Interviewer: The target is the archaeal HydG protein, with this sequence: MSDTVKIMSIITDSHDTKTFEFQWDDKVSPGQFIMVWKPGMEEIPMSLSKTSRIKSITVKNIGKDTQKLCELGLGDPIRIRGPYGKGFDMKKSKNMLIIGGGVGTAAVIPVVKETGADTIIGARSAKDIIMDEVAGKYAKNLWLATDDGTKGFRGNVVQLMKEKVRENKYDMVIACGPEIMQYHLYKACVELNIDCQLSLERYMKCGAGVCGCCMMDDMRVCKDGPVFTKEQISKMSDFGVSKRDECGRLVKLG

The starting minibinder is: MLLSDDVKFNDEQNILNKHGEFIAQIPLAPGADVDLDELLEETKEYALENHGVDLSGLTLDDVSFVFDEEDPRIIFTGKPKKKR

Predicted complex (target, then binder):
Amino acid sequence: MSDTVKIMSIITDSHDTKTFEFQWDDKVSPGQFIMVWKPGMEEIPMSLSKTSRIKSITVKNIGKDTQKLCELGLGDPIRIRGPYGKGFDMKKSKNMLIIGGGVGTAAVIPVVKETGADTIIGARSAKDIIMDEVAGKYAKNLWLATDDGTKGFRGNVVQLMKEKVRENKYDMVIACGPEIMQYHLYKACVELNIDCQLSLERYMKCGAGVCGCCMMDDMRVCKDGPVFTKEQISKMSDFGVSKRDECGRLVKLG
Amino acid sequence: MLLSDDVKFNDEQNILNKHGEFIAQIPLAPGADVDLDELLEETKEYALENHGVDLSGLTLDDVSFVFDEEDPRIIFTGKPKKKR
Repeated sequence: MSDTVKIMSIITDSHDTKTFEFQWDDKVSPGQFIMVWKPGMEEIPMSLSKTSRIKSITVKNIGKDTQKLCELGLGDPIRIRGPYGKGFDMKKSKNMLIIGGGVGTAAVIPVVKETGADTIIGARSAKDIIMDEVAGKYAKNLWLATDDGTKGFRGNVVQLMKEKVRENKYDMVIACGPEIMQYHLYKACVELNIDCQLSLERYMKCGAGVCGCCMMDDMRVCKDGPVFTKEQISKMSDFGVSKRDECGRLVKLG
Repeated sequence: MLLSDDVKFNDEQNILNKHGEFIAQIPLAPGADVDLDELLEETKEYALENHGVDLSGLTLDDVSFVFDEEDPRIIFTGKPKKKR
């Protein structure tokens, strides 16, 4: 079942990323997603960057469908359905570290707001950082990492995470970002014996777990995830190596 | 307190859109009491003075006010009435 909503607010987060706000009263847990559509695009999954009565999606313009979304103006309608997926389980942690990479930062902002936990935000360059002001209002500590060193720590979020776990004993890492980043976060968590919950992304058609396009080994990202535990990830062979395209074919990452 | 002390219009996002609707974001001070009749009149004054948009014929039944508790604000939507 789908709903039509109108865009009531637009925020420019960076040179290529916008946040669109709309009223939608359905309950959404952090880490769940919705399927979004407007004329001229395929329906695509979007995480919620804001989960109150005023919801938001945050869109990085990387292709034809996200470009169509980035063209939205105030008052424009979109069609949505959901919420779908299993969100983050914040009750499993007493001292978590939240990590956002690139536009994946938007997906973990609701966790930052709910928990106030220590947070790392990473990007390639200072111009690509999003939502550091929002995160800074809620996080106990906020650290930034840029690959080129133009803001904060010079390096990636995995390097910074390894430094921060020497200074503070975290029992859980919650993250969303590029799959390669999350793969290396996962490996670091295994080495350090720290639990994790990672929000993973795959191509989706149905959003409800019936079509199989979102498969990762024997799991469906839309039904079994998008948030997966360290134990679930340990059983995956595709993670960080390959993904499925629109036709269900495995494509090598990297 | 009264709307005018607790209400500041956000000029950067307040526009007449391509659908002929005037949309305004109205940040609220913590604990603000909002009288919608007063807010409507202040919004009409703001729209005319700052954007040249005439909302004078609108009543509360003609407009939408959406309250956002997480980022305290009201989002107003109203469509100017057509001239005869």

Designer: All the structures and binding effects here come from computation rather than measurement.

Interviewer: Is this binder predicted to be improved by H19Y/R73K?

Designer: It appears so, and this design becomes the parent. In a binder loop, Tyr19 keeps the histidine's contact with target Gly75 and hydrogen bond to target Asp76, and its larger ring also rests against Asp76. On a binder strand, Lys73 forms a salt bridge with target Glu21 and sits near the like-charged target Lys50, just as arginine does. The extra packing may help, but the two mutations can't be separated.

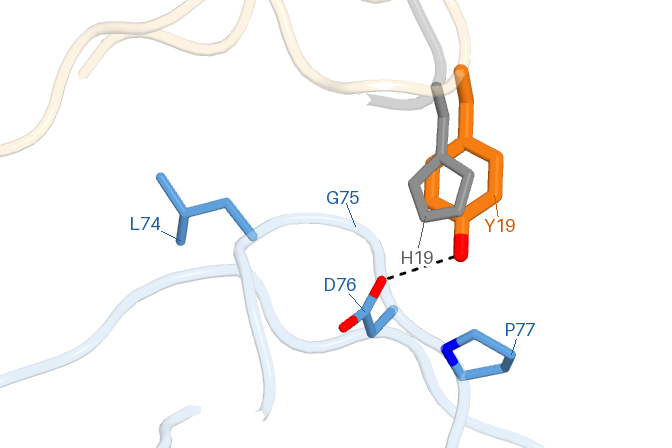
H19Y beside target Gly75 and Asp76, with the old side chain in gray, the new one in orange and target residues in blue. Only one of the repeated predictions is pictured each time, with dashes for its possible hydrogen bonds; the text goes by what most predictions agree on, which may be fewer bonds.

Interviewer: Which direction does predicted binding move with E21L/E70R?

Designer: Sharply downward, with no reliable bound arrangement. In the parent, the binder's own Glu21, on a strand, pairs with target Lys6. Binder Glu70, in a loop, lies against target Lys50, Ser52 and Lys113, forming a salt bridge with Lys113. Leucine removes one charge, and arginine would put a positive charge among lysines. Either could hurt, and the parent stays.

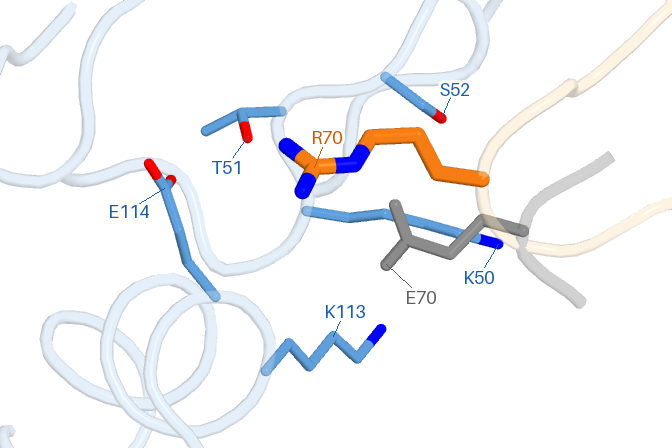
E70R with target Lys50, Ser52 and Lys113.

Interviewer: How does E21N/D71P look for modelled binding?

Designer: Very poor, and the binder's placement becomes uncertain, so we keep the parent. Asparagine lacks the charge to pair with target Lys6. Binder Asp71, in the loop beside Glu70, has a salt bridge to target Lys50 despite lying near the negative target Glu21. Proline removes that charge too and constrains the backbone, though its share of the loss is unknown.

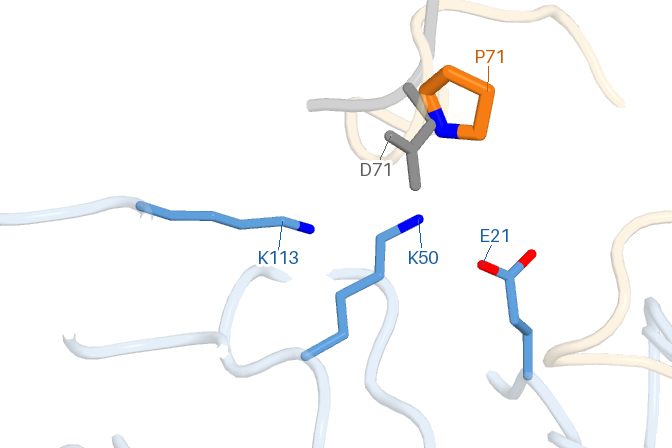
D71P, with the variant laid onto the parent's pose, near target Glu21, Lys50 and Lys113.

Interviewer: Relative to the parent, is I15L/E70K/D71N expected to bind more tightly or more loosely?

Designer: Far more loosely, with no dependable docking, and it is dropped. Binder Ile15, on a strand, only grazes target Leu74, and leucine is a conservative replacement. I suspect the loop more, since the acids that pair with target Lys113 and Lys50 become positive and neutral, respectively.

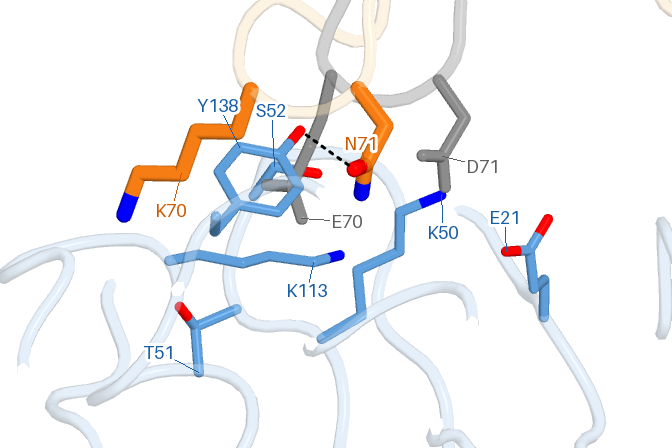
E70K and D71N with target Glu21, Lys50, Ser52 and Lys113.

Interviewer: Does N14A improve the binder in the predictions?

Designer: It appears to, and it is carried forward. Neither asparagine nor alanine at this binder strand position makes lasting contact with the target, so the contacts don't explain the gain.

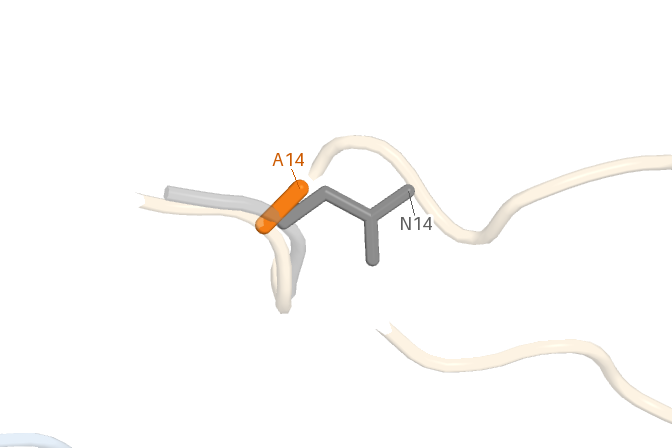
N14A, with no target residue close enough to be drawn.

Interviewer: Which way does computed binding move with E21D?

Designer: Essentially nowhere, so the parent keeps its glutamate. Aspartate is shorter and loses the salt bridge to target Lys6, which suggests that bridge is dispensable. It may not be what sinks the earlier designs mutated here, although those also remove the negative charge, which aspartate retains.

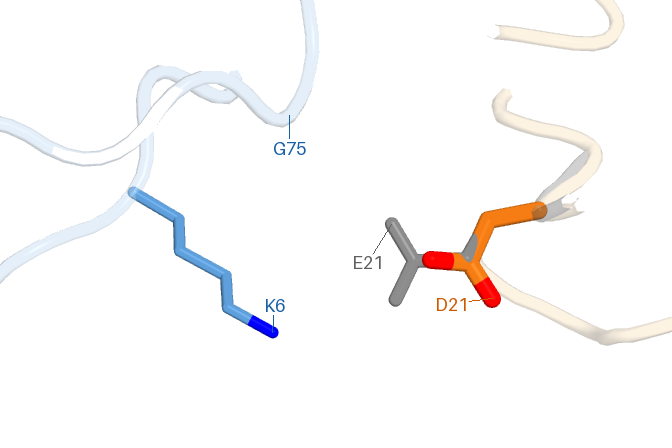
E21D near target Lys6 and Gly75.

Interviewer: How does Y19S look for predicted binding?

Designer: Poor; binding deteriorates, and Tyr19 stays. The tyrosine covers target Gly75 and Asp76 and hydrogen bonds to Asp76, while serine holds no steady contact. Both have a hydroxyl, but serine is probably too short to bring it to the target.

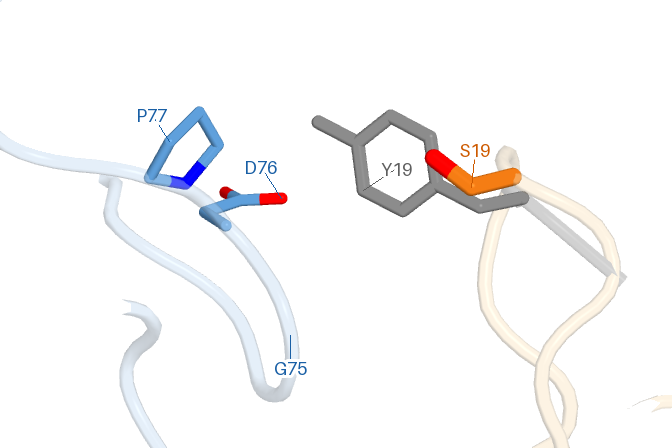
Y19S beside target Gly75, Asp76 and Pro77.

Interviewer: Is E70D/I75W modelled as a tighter or a looser binder than the parent?

Designer: Much looser, so neither mutation is kept. Binder Asp70 still touches target Ser52 and gains a backbone hydrogen bond with target Tyr138, but loses Lys50 and Lys113. On a binder strand, Ile75 rests against target Met8, and the bulkier tryptophan spreads onto target Ser9 and Glu21 too. Meanwhile, binder Gln25 loses its hydrogen bond to Ser9. The shorter acid, crowding by the ring, or both could be responsible.

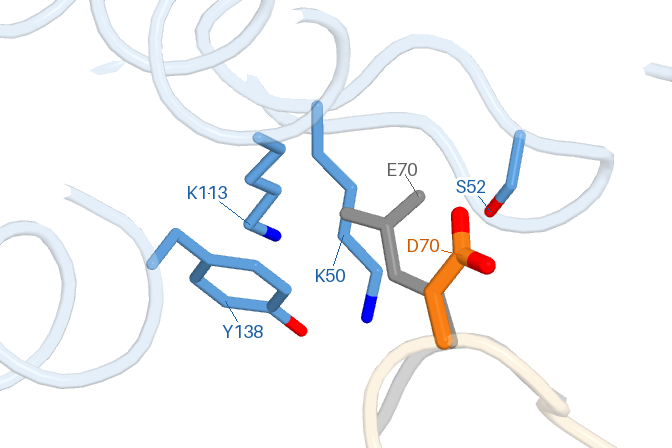
E70D with target Lys50, Ser52, Lys113 and Tyr138.

Interviewer: Is the binder expected to be improved by Q13N/P27L?

Designer: It appears so, and this is the new parent. In a binder loop, Asn13 hydrogen bonds to the backbone of target Ile10, as the longer glutamine does. Neither proline nor leucine at binder position 27 engages the target steadily. Replacing proline could favor the strand there, but the contacts themselves offer no explanation.

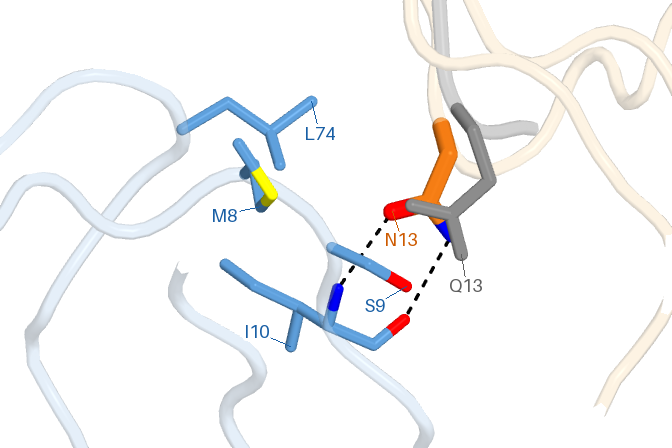
Q13N near target Met8, Ser9, Ile10 and Leu74.

Interviewer: Which direction does modelled binding take with N13H/V66Q?

Designer: Downward, and the parent stands. Binder His13 keeps the bond to the target Ile10 backbone and adds contact with target Leu74. On a binder strand, Gln66 touches target Met8 as valine does, and adds a hydrogen bond to target Gln23. These added contacts don't account for a loss. Perhaps glutamine, being polar and less inclined to form a strand, suits the site less than valine.

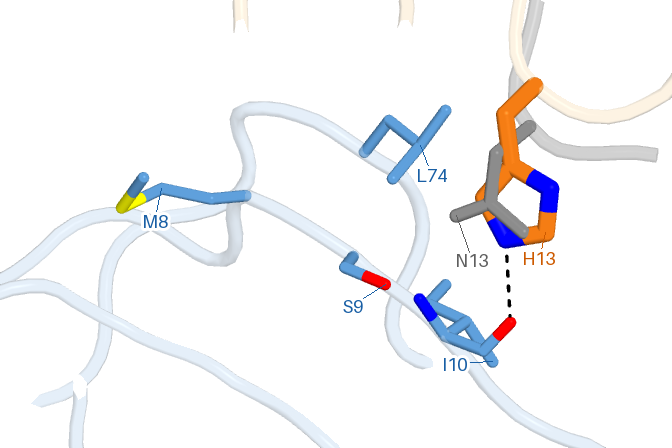
N13H near target Met8, Ser9, Ile10 and Leu74.

Interviewer: How does Y19H/K73R look in the binding predictions?

Designer: Very poor, so Tyr19 and Lys73 remain. This restores the starting residues at both binder positions. His19 still hydrogen bonds to target Asp76 but loses the contact with target Gly75, while Arg73 has the same charged neighbors as lysine. Binder Asn13 also loses its bond to the target Ile10 backbone. The result supports the tyrosine and lysine as a pair, without showing which matters more.

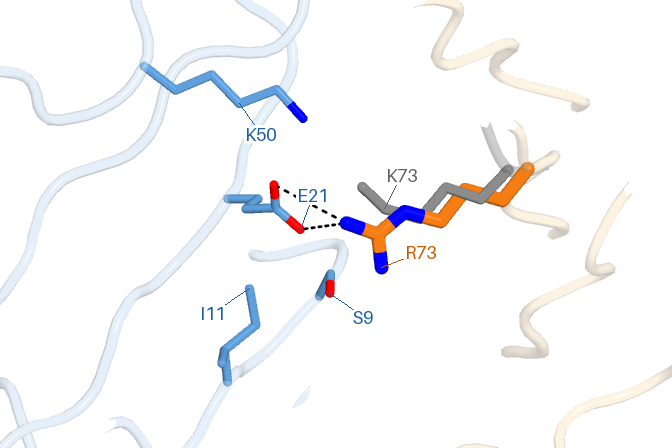
K73R with target Ser9, Ile11, Glu21 and Lys50.

Interviewer: Compared with the parent, is N10D predicted to be tighter or looser?

Designer: Looser, and it isn't adopted. The mutation adds a negative charge to a binder loop, where neither residue has a stable target contact. Elsewhere, binder Gln25 gains a hydrogen bond to the backbone of target Met8, so the contacts leave the decline unexplained.

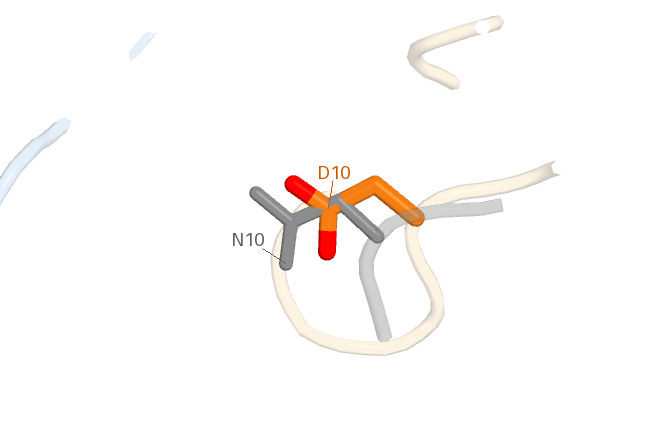
N10D, with no target residue near enough to be drawn.

Interviewer: Is the modelled binder improved by D11E/Q25N/F67Y?

Designer: It appears so, and all three pass into the parent. On a binder strand, Asn25 keeps glutamine's hydrogen bond to target Ser9 and adds one to the target Met8 backbone. Binder Tyr67, on another strand, brushes target Arg53 as well as the Ile54 that phenylalanine grazes. Binder loop position 11 has no steady contact with either acid. The shorter amide may fit the target strand well, but it isn't tested alone, and a bond to Met8 also appears in the less favorable N10D design.

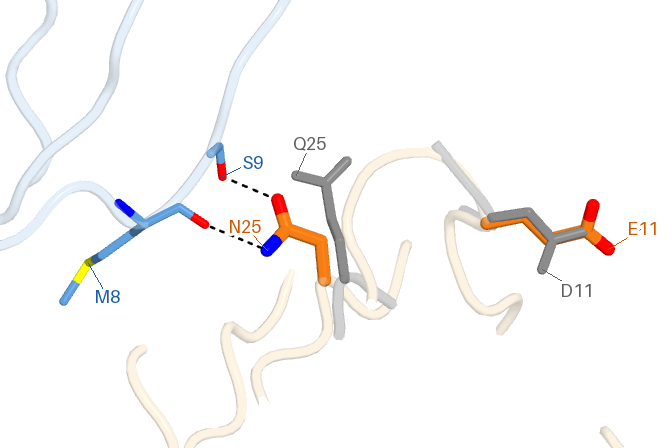
Q25N and D11E, with target Met8 and Ser9.

Interviewer: Where does computed binding go with E70P?

Designer: Steeply downward, so Glu70 stays. Proline gives up target Lys50, Ser52 and Lys113 and leans against target Tyr138 instead. Binder Asp71 also loses its salt bridge to Lys50. There are apparent compensations: binder Lys18 pairs with target Asp76, binder Val66 meets target Ile54, binder Asp68 hydrogen bonds to target Ser52, and both binder aspartates escape the like charge of target Glu21. They aren't enough. As a lone mutation, this shows that position 70 matters, probably through charge, reach and loop shape.

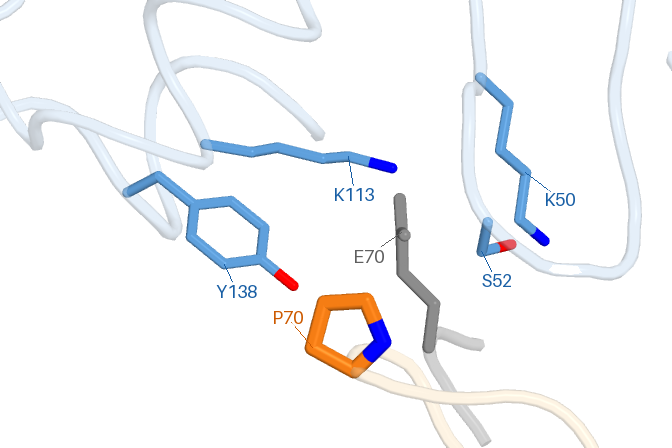
E70P with target Lys50, Ser52, Lys113 and Tyr138.

Interviewer: How does E70P/D71L look for expected binding?

Designer: Very poor, and the parent is unchanged. Neither new residue holds on to the target, so their salt bridges to target Lys113 and Lys50 are gone. Binder Val66 picks up target Gln23 and Ile54, and binder Lys73 no longer sits near Lys50, but that doesn't rescue the design. E70P alone causes a large predicted loss, so leucine's own effect is unclear.

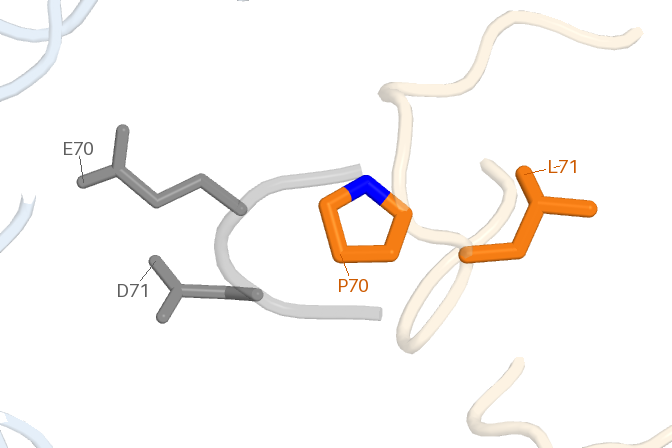
E70P and D71L, with the old binder laid onto the new pose and no target residue close enough to be drawn.

Interviewer: Against the parent, is Y19R a tighter or a looser binder in the model?

Designer: Neither; predicted affinity is about the same, and Tyr19 is retained. Arginine trades the ring's packing and hydrogen bond for a salt bridge with target Asp76 and a hydrogen bond to the target Gly75 backbone. This target loop seems to accept different chemistries, provided the side chain is long enough to engage it well.

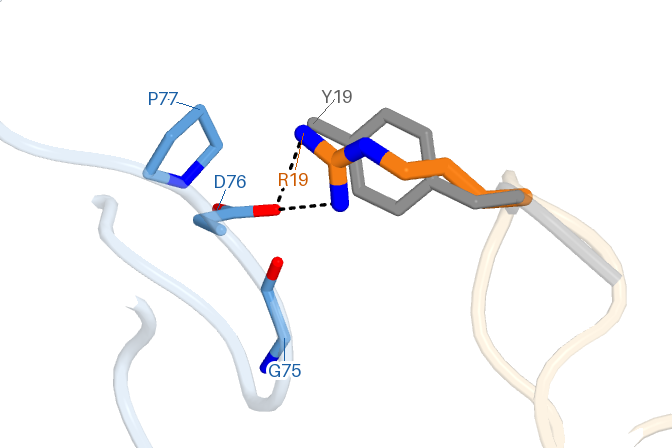
Y19R beside target Gly75, Asp76 and Pro77.

Interviewer: Which design is best overall?

Designer: The one carrying D11E/Q13N/N14A/H19Y/Q25N/P27L/F67Y/R73K. It is predicted to bind far better than the start, with a confidently modelled interface. Its sequence is: MLLSDDVKFNEENAILNKYGEFIANILLAPGADVDLDELLEETKEYALENHGVDLSGLTLDDVSFVYDEEDPKIIFTGKPKKKR

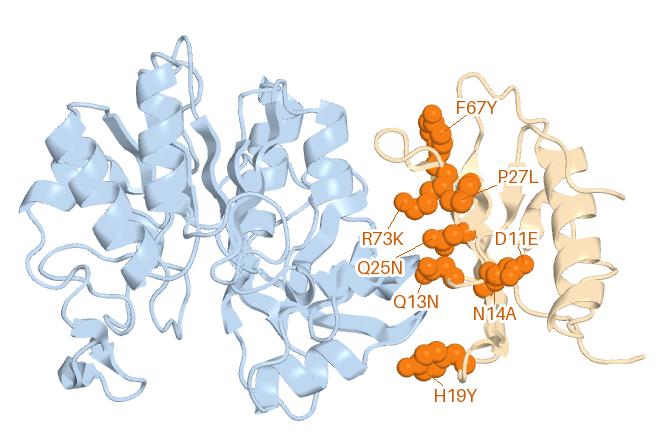
The final complex, with the target in pale blue, the binder in pale orange and side chains that differ from the start as orange spheres.

Interviewer: What does this target want from a binder?

Designer: The predictions favor an acidic loop facing target Lys50 and Lys113, with binder Glu70 supported by Asp68 and Asp71. At binder position 19, they favor a large side chain, tyrosine or arginine, that engages target Gly75 and Asp76.

The best design also places hydrophobic binder residues against exposed target side chains: Ile15 and Ile23 on Leu74, and Val66 and Ile75 on Met8. Binder Asn13, Asn17 and Asn25 hydrogen bond to the target backbone at Ile10, Leu74 and Met8, respectively, and binder Lys73 pairs with target Glu21. Most of these aren't tested individually. The salt bridge to target Lys6 looks optional.

The predictions argue against serine at binder position 19, aspartate at 10, and returning to histidine and arginine together at 19 and 73. Above all, they favor leaving Glu70 in place. Every design that replaces it fares far worse, although only proline is tested without other mutations.